# Tuning an antibody against an archaeal sulfur carrier

The target is the molybdopterin synthase sulfur carrier subunit from an unclassified Candidatus Bathyarchaeota archaeon, and the binder is an antibody Fv.

Target sequence: MSARALPVLVSKSLHVSVRFFTTLREVTGKKEETLEFPKGKTVTVDRVLKRLTQRYGREFVEYVYDGKTGEVKGFIQFLVNGRSTSSLKGLATRLADGDVLAIIPPVGGG

Starting binder: VH: QVQLQQPGAELVKPGASVKLSCKASGYDIIFDQMHWVKQRPGRGLEWIGRIEPQDDEVKYNEKFKSKATLTVDKPSSTAYMQLSSLTSEDSAVYYCAREVEGDDGDEFYWGQGTTVTVSS VL: QAVVTQESALTTSPGETVTLTCRSSTGAITYIKTANWVQEKPDHLFTGLIGGTSNRIPGVPARFSGSLIGNKAALTITGAQTEDEAIYFCALNDYYGLVFGGGTKLTVL

Predicted complex (target, then binder):
């Protein structure tokens, strides 16, 4: 039985793995975590970010969002299964069960 | 319609503790943030805290950190708030409120409240 | 520590459009600092109306809408009805928790 083959025990859930890099590892204290969402609900990158702001609070918000506009800072890159969301639908990019969202601050590449 | 069931009233003595329940029906509590709110006559609403059942993380209003303890029993879909060392200032109506992600944004669903009366 | 300010009372008539406002002392209501509207009727009956500043909660009558007007959140009742007489609270949902306004008593005469 594979890990994916336990649908009865977790069949109500959509799982998204979030990977943190650089300063965000310090802010969250983690390299990765899995978030659960109700199956059948649309889950987007911005919905994942909302969940993370509720969990990690001010430190996460101040790093990721512009405090005056409330918009995500333009230099933060988001990858869904290795693909940049800038080539998809940005923060409105939908996530499927088992998807991996990487949140990547800039690394000297401005 | 989602329902949050709370007992109607609790009569308790000063110095005691009380554990208030909020039973969710019609959905799985693990996908929600469960908030607790205090209402005193003429004093408006005060946020006490919230619990995230997925990982049992609790955030408290600093004012209530030493007064309230939030827990959840996932199998019964029941959230609890324990209030300790009760005084007359704790006499109030206490609500649970469910925050859930809807299709177009957040949705809040409220319990009917439990009236706590602290009386000697 | 945010202070959320609402009108203390408003009066309207059946069929009229009325707008209630909600302002935060700590800045503009934004994508991450959203306003939520809840209606309180007698016997402590609380009903969520609007979440995420503009999302009408399922089952709420279409006459209720939420929006931003400048730096304020707004609850608009288009075609007020007598049963809309109630107290309306705004709750600011910031990145830590909820902050409630003092509530607006809406009278429908």

Binder residues carry H: or L: for the heavy or light chain, and unprefixed residues belong to the target. Numbering runs sequentially along each chain rather than following an antibody scheme.

The site has a positively charged helical face, where Arg47, Lys50, Arg51 and Arg55 accompany Gln54. The starting binder meets it with salt bridges from H:Asp55 and H:Asp106. H:Phe31 rests on the strand residues Ser13, Glu36, Phe37 and Pro38, while L:Ile32 and L:Tyr95 cover a patch around Val61.

All structures and binding outcomes here are computed predictions, not measurements. Each design is compared with its parent, the best binder so far, and only an improvement replaces that parent.

## 1. H:Gln33Ser + H:Asp103Leu

H:Gln33 in CDR-H1 grazes Gln54, and H:Asp103 in CDR-H3 just reaches Lys41 and Arg47. The predicted binding call for this pair is a loss.

No reliable pose emerges, so contacts cannot explain it. Removing an acid beside basic residues may hurt, as may shortening the glutamine.

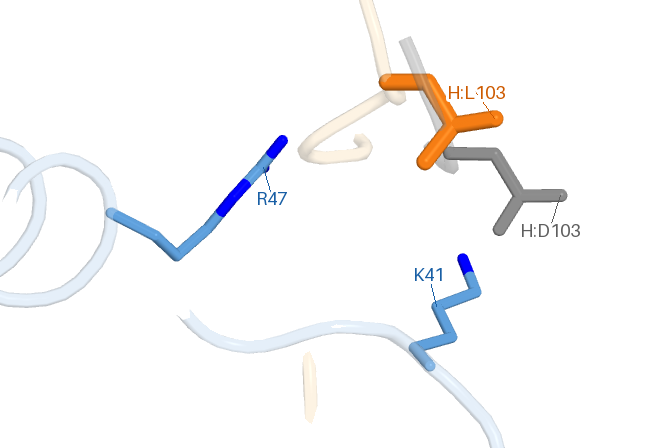
H:Asp103Leu near Lys41 and Arg47, with the old side chain gray, the new one orange and target residues blue. Each close-up shows one of several predicted models, with close polar atoms joined by dashes; the text goes by what most predictions agree on, which may be fewer bonds.

## 2. H:Ile30Thr + H:Glu99Leu

H:Ile30 in CDR-H1 brushes Glu36, while H:Glu99 in CDR-H3 hydrogen-bonds to Gln54. In terms of predicted binding, the design is neither a gain nor a loss.

The threonine has no lasting contact, and leucine's hydrocarbon side chain cannot keep the hydrogen bond. A new bond from the H:Glu101 backbone to Lys41 may compensate.

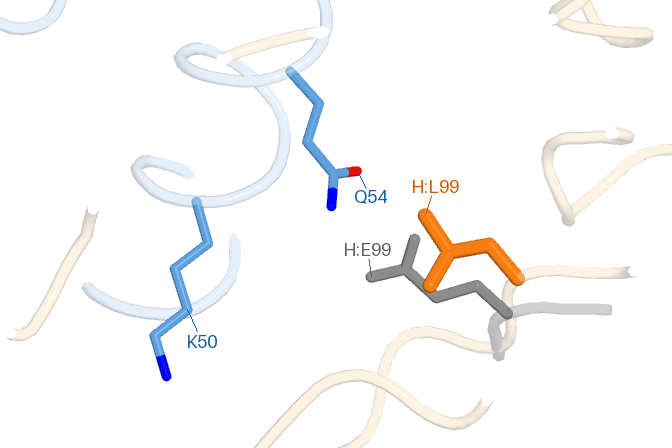
H:Glu99Leu beside Lys50 and Gln54.

## 3. L:Thr30Asn

L:Thr30 in CDR-L1 has no consistent contact with the target. Think of this mutation as neutral for predicted binding.

Asparagine finds no partner either, although the H:Glu101 backbone again bonds to Lys41. Exchanging small polar residues probably matters little when neither is engaged.

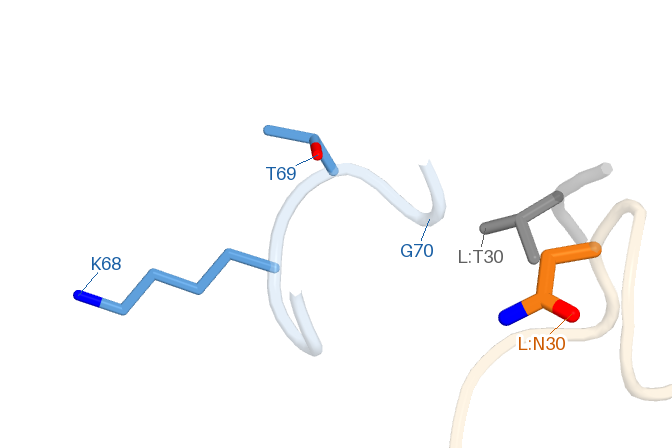
L:Thr30Asn with the target's Lys68, Thr69 and Gly70.

## 4. H:Asp28Glu + L:Asn93Asp

H:Asp28 in CDR-H1 lies at the edge of Lys12, and L:Asn93 in CDR-L3 skims Gln54. The mutations are expected to leave the binder about as potent as its parent.

Neither new acid holds on to the target, while L:Tyr31 gains contact with Gly70. The original light touches seem to contribute little.

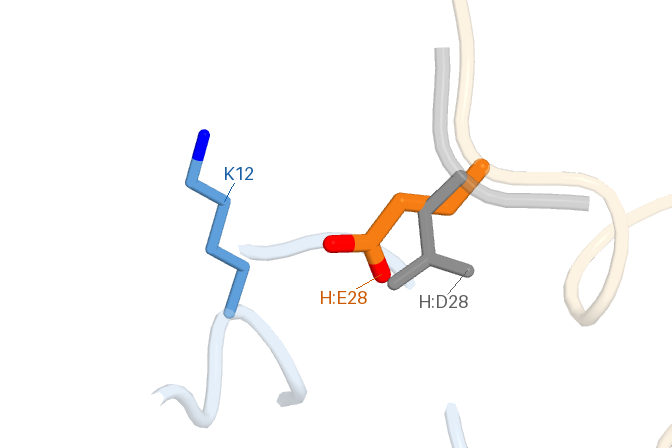
H:Asp28Glu near Lys12.

## 5. H:Gly102Asp + H:Asp103Glu

In CDR-H3, the H:Gly102 backbone hydrogen-bonds to Arg47, and H:Asp103 lightly meets Lys41 and Arg47. Applied to the parent, the pair is computed to be binding-neutral.

H:Asp102 loses that bond and only grazes Lys41, while H:Glu103 leans on Thr42. H:Phe31 leaves Glu36, and H:Gln54 loses its bond to the Thr34 backbone. The extra negative charge forms no salt bridge, which may be why it brings no benefit.

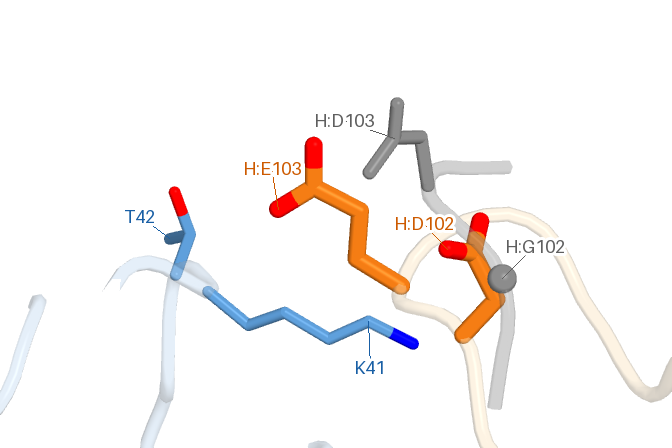
H:Gly102Asp + H:Asp103Glu near Lys41 and Thr42, with the parent overlaid on the new pose.

## 6. H:Gly102Arg + H:Gly105Ser

Both CDR-H3 glycines acquire side chains. H:Gly102 bonds to Arg47 through its backbone, whereas H:Gly105 has no regular target partner. The modelled binding call is a loss.

The pose is too uncertain to read. Arginine may be repelled by the basic surface, or the loop may need glycine's flexibility at H:105, but this pair cannot separate those ideas.

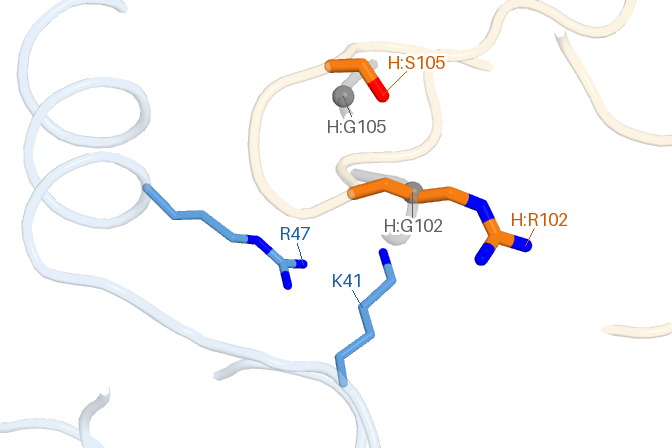
H:Gly102Arg + H:Gly105Ser with Lys41 and Arg47.

## 7. H:Ile30Arg

H:Ile30, in glancing contact with Glu36, becomes long and positively charged. In terms of predicted binding, the result is level with the parent.

Arginine forms a salt bridge with Glu36 and a hydrogen bond to Ser13, and the H:Glu101 backbone bonds to Lys41. However, H:Phe31 loses Ser13 and H:Gln54 loses its Thr34 bond. The gains and losses plausibly cancel.

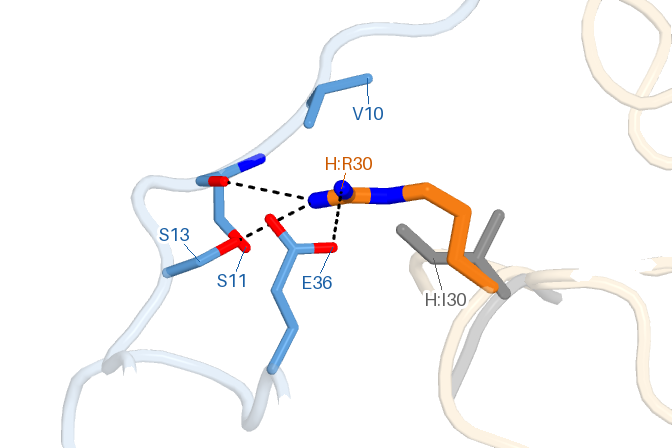
H:Ile30Arg among Val10, Ser11, Ser13 and Glu36.

## 8. L:Ser54Thr

L:Ser54 in CDR-L2 does not engage the target. Think of the added methyl group as neutral for modelled binding.

Threonine also stays clear of the interface, which probably explains the result.

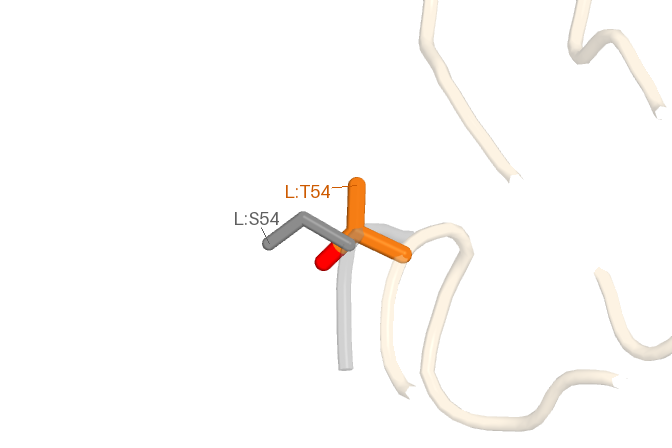
L:Ser54Thr, with no target residue close enough to draw.

## 9. H:Ile30Lys + L:Tyr31Thr

H:Ile30 brushes Glu36, while L:Tyr31 in CDR-L1 lies against Asp46 and hydrogen-bonds to it. Together, the mutations are predicted to make the binder more potent, and this design becomes the parent.

Lysine forms a salt bridge with Glu36, and the smaller threonine bonds to the Gly70 backbone. H:Phe31 loses Ser13, and H:Gln54 gives up its Thr34 bond and its packing against Glu36. Either mutation could drive the gain, though arginine made a similar bridge without benefit, so the bridge alone may not be enough.

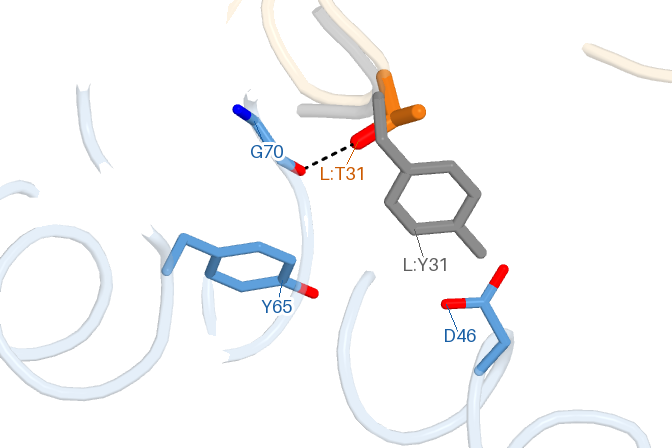
L:Tyr31Thr with Asp46, Tyr65 and Gly70.

## 10. H:Gly102Ser + H:Asp106Val

In the new parent, H:Gly102 only skims Lys41, while H:Asp106 in the same loop forms a salt bridge with Lys50. Applied here, the pair disfavors predicted binding.

Neither replacement keeps a target contact. The bridges from H:Glu52 to Arg55 and H:Glu101 to Arg51 also disappear, as does L:Tyr95's contact with Arg58. Valine cannot balance lysine's charge, making the lost acid the likelier cause, although it is not tested alone.

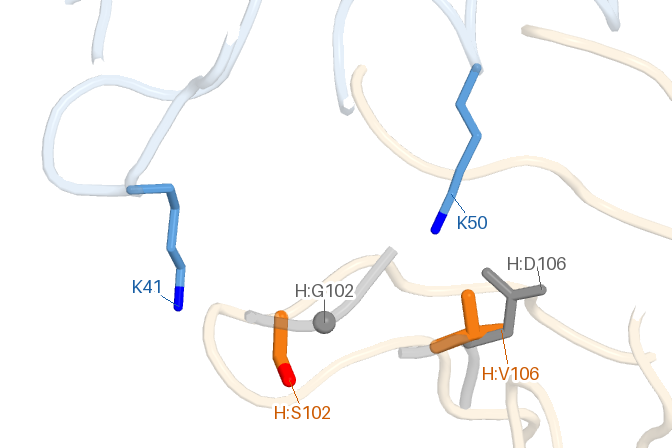
H:Gly102Ser + H:Asp106Val near Lys41 and Lys50.

## 11. H:Tyr27Asp + H:Gly102Arg

H:Tyr27 in CDR-H1 makes no sustained target contact, and H:Gly102 sits at the fringe of Lys41. The predicted binding call is no change.

H:Asp27 remains unengaged, H:Arg102 brings its positive charge close to Lys41, and L:Tyr95 loses Gly57. Arginine is tolerated in this setting, so repulsion alone is a doubtful explanation for design 6.

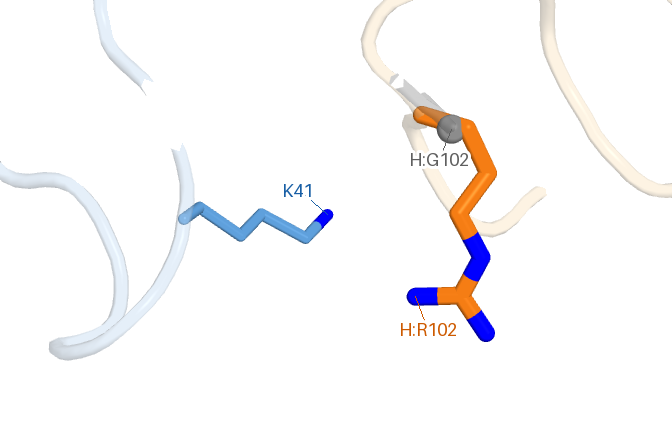
H:Gly102Arg beside Lys41.

## 12. H:Phe31Trp + H:Gly102Phe

H:Phe31 in CDR-H1 covers Glu36, Phe37 and Pro38, while H:Gly102 grazes Lys41. In terms of computed binding, enlarging both is neither a step forward nor a step back.

Tryptophan keeps those strand contacts and adds Ser13, but H:Phe102 finds no partner. The pose shifts: the H:Asp103 backbone bonds to Lys50, H:Asp106 bonds to Gln54, and H:Glu52 loses its Arg55 bridge. The strand patch appears to accommodate a larger aromatic ring.

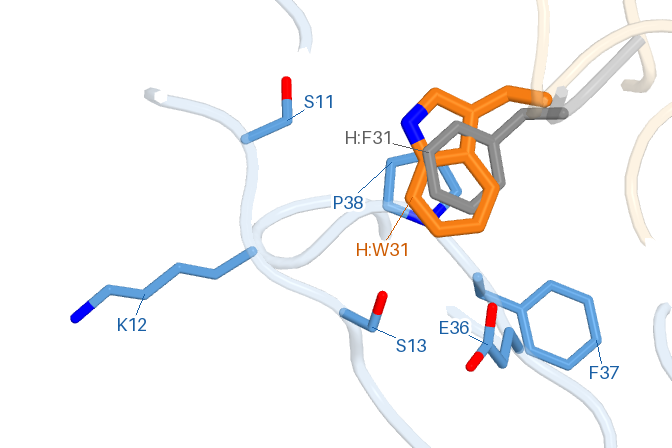
H:Phe31Trp with Ser13, Glu36, Phe37, Pro38 and their neighbors.

## 13. H:Glu101Tyr + H:Asp103Gln

H:Glu101 in CDR-H3 forms salt bridges with Arg47 and Arg51, touches Lys50, and bonds through its backbone to Lys41 and Arg47. H:Asp103 also bridges to Arg47. Think of the pair as neutral for predicted binding.

These bridges vanish, but tyrosine lies against Arg47 and retains the backbone bond to Lys41, which glutamine just reaches. In a shifted pose, H:Glu52 bridges to Arg51 and H:Gln54 settles against Glu36, perhaps making up the difference.

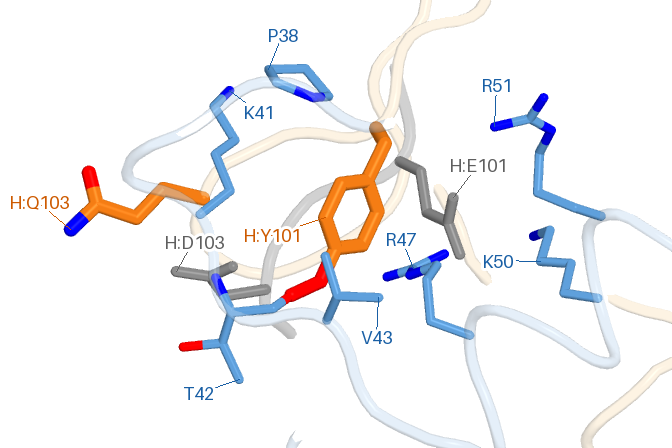
H:Glu101Tyr + H:Asp103Gln amid residues including Lys41, Arg47, Lys50 and Arg51.

## 14. H:Gly26Lys

H:Gly26, at the start of CDR-H1, has no stable target contact. Once lysine is introduced, the predicted interaction strengthens, and this design becomes the parent.

The contacts do not explain why: lysine has no steady partner either, and H:Glu101 loses its Arg51 bridge. Replacing a flexible glycine might restrict the loop's shape, but that is conjecture.

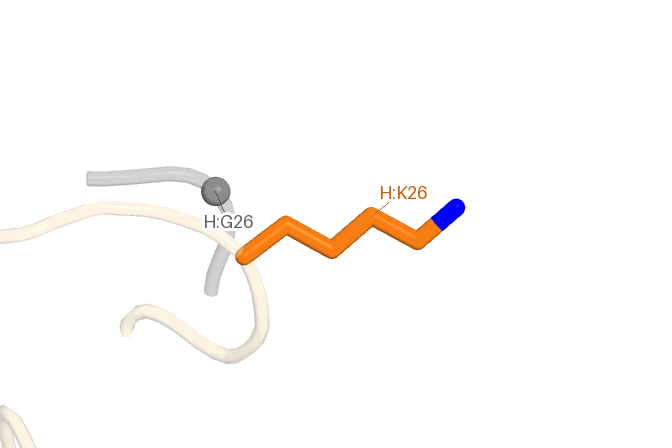
H:Gly26Lys, with the parent overlaid on the new pose and no target residue near enough to draw.

## 15. H:Glu99Gln

H:Glu99 now makes only faint contact with Gln54. Swapping its acid for an amide is expected to leave the binder about equally potent.

Glutamine keeps the faint contact, and H:Gln33 gains a hydrogen bond to Gln54. Together with the leucine in design 2, this suggests that H:99 need not be charged.

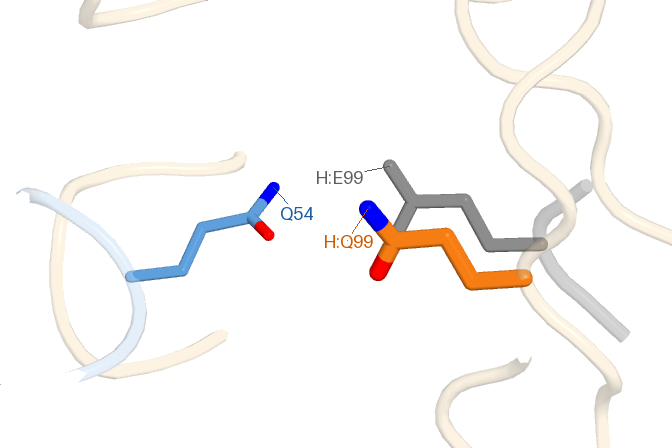
H:Glu99Gln beside the target's Gln54.

## 16. H:Phe31Leu + L:Thr30Lys

H:Phe31 sits on Glu36, Phe37 and Pro38, and L:Thr30 now rests against Thr69 and Gly70. Applied to the parent, the pair strongly disfavors predicted binding.

Leucine retains Glu36 and Pro38 but misses Phe37, and H:Gln54 loses its hydrogen bond to Glu36. L:Lys30 trades its packing for a salt bridge with Glu71, and H:Glu101 regains Arg51. Losing the broad aromatic face is a plausible cause of the large drop, although the lysine may share the blame.

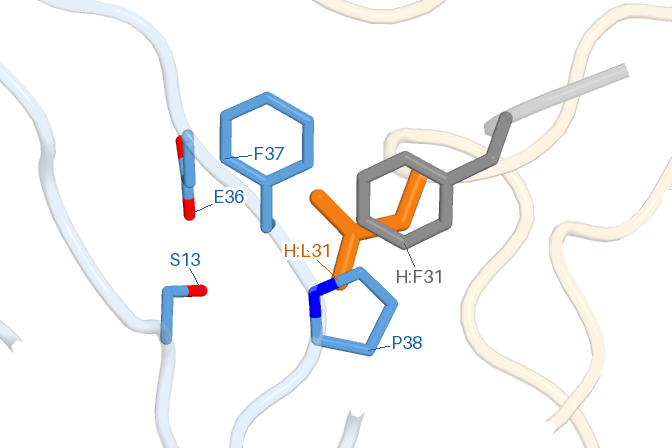
H:Phe31Leu with Ser13, Glu36, Phe37 and Pro38.

## 17. H:Glu57Ile + L:Ala28Pro

H:Glu57 in CDR-H2 has no persistent target partner, and L:Ala28 in CDR-L1 brushes Lys68. Once both mutations are introduced, the predicted interaction strengthens greatly, and the design becomes the parent.

Isoleucine nestles against Arg55, while proline lightly meets Gly67 and Lys68. H:Phe31 adds Ser11 and Ser13, and its backbone bonds to Arg51. Hydrogen bonds from H:Gln54 to Glu36 and L:Thr31 to Gly70 are lost. Isoleucine may suit the hydrocarbon stretch of arginine's side chain, and proline may stiffen its loop, but neither can be credited alone.

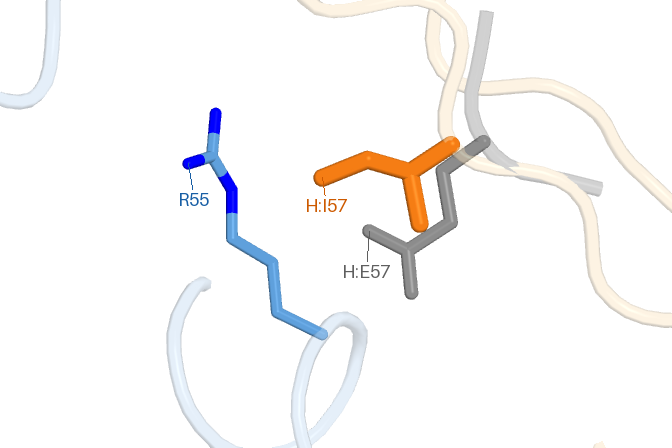
H:Glu57Ile beside Arg55.

## 18. L:Ile32Phe + L:Tyr95Arg

L:Ile32 in CDR-L1 contacts Val61 and Tyr65, while L:Tyr95 in CDR-L3 spreads across Thr53, Gly57, Arg58 and Val61. The predicted binding call is a loss, so the parent stays.

Phenylalanine keeps Val61 but exchanges Tyr65 for Thr53. Arginine lies along Lys50 and Thr53, abandoning the rest of tyrosine's patch. L:Tyr96 picks up Arg58, and H:Phe31 loses Ser11. A poorer fit around Val61, or positive charge beside Lys50, could be responsible.

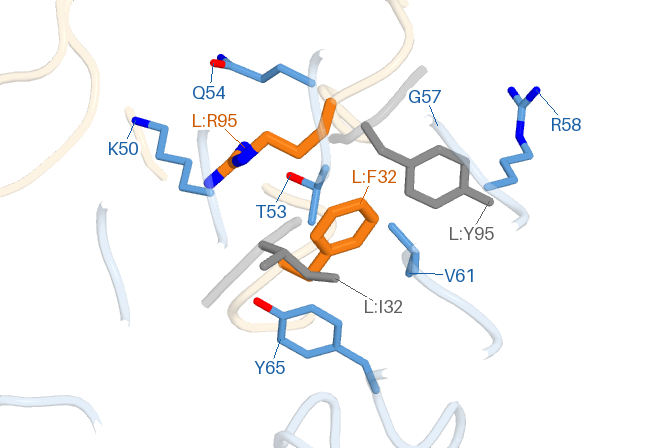
L:Ile32Phe + L:Tyr95Arg amid residues including Lys50, Thr53, Arg58, Val61 and Tyr65.

## The resulting binder

Design 17 is the best overall, with predicted binding far better than at the start. It carries H:Gly26Lys + H:Ile30Lys + H:Glu57Ile + L:Ala28Pro + L:Tyr31Thr, and its interface is modelled with confidence.

Final binder: VH: QVQLQQPGAELVKPGASVKLSCKASKYDIKFDQMHWVKQRPGRGLEWIGRIEPQDDIVKYNEKFKSKATLTVDKPSSTAYMQLSSLTSEDSAVYYCAREVEGDDGDEFYWGQGTTVTVSS VL: QAVVTQESALTTSPGETVTLTCRSSTGPITTIKTANWVQEKPDHLFTGLIGGTSNRIPGVPARFSGSLIGNKAALTITGAQTEDEAIYFCALNDYYGLVFGGGTKLTVL

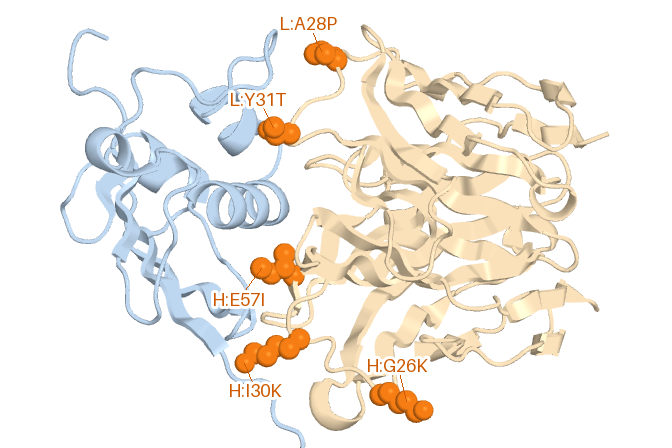
The whole final complex, with the target pale blue, the binder pale orange and side chains that differ from the start as orange spheres.

## What this target wants

The predictions favor broad packing on either side of the charged face. At H:31, that means an aromatic ring over Glu36, Phe37 and Pro38: phenylalanine serves, and tryptophan appears acceptable. Around Val61, they favor keeping the branched L:Ile32 and the aromatic L:Tyr95.

On the basic helix, they favor acids with direct partners. In the best design, H:Asp106 pairs with Arg47 and Lys50, H:Glu52 with Arg51 and Arg55, and H:Asp55 with Arg55, while H:Gln33 and H:Arg50 hydrogen-bond to Gln54. The acids at H:99, H:101 and H:103 appear more replaceable.

The largest predicted step combines a hydrophobic H:Ile57 against Arg55 with L:Pro28. Also favored are H:Lys30 facing Glu36 together with the small L:Thr31, and H:Lys26 for reasons the contacts leave open.

The predictions argue against removing the ring at H:31, neutralizing H:Asp106 or reshaping the Val61 contacts, and they suggest caution with the pairs in designs 1 and 6. All of those warnings rest on double mutations. They also argue against chasing salt bridges at the expense of packing, since new bridges appear in designs predicted to bind better, about the same and far worse.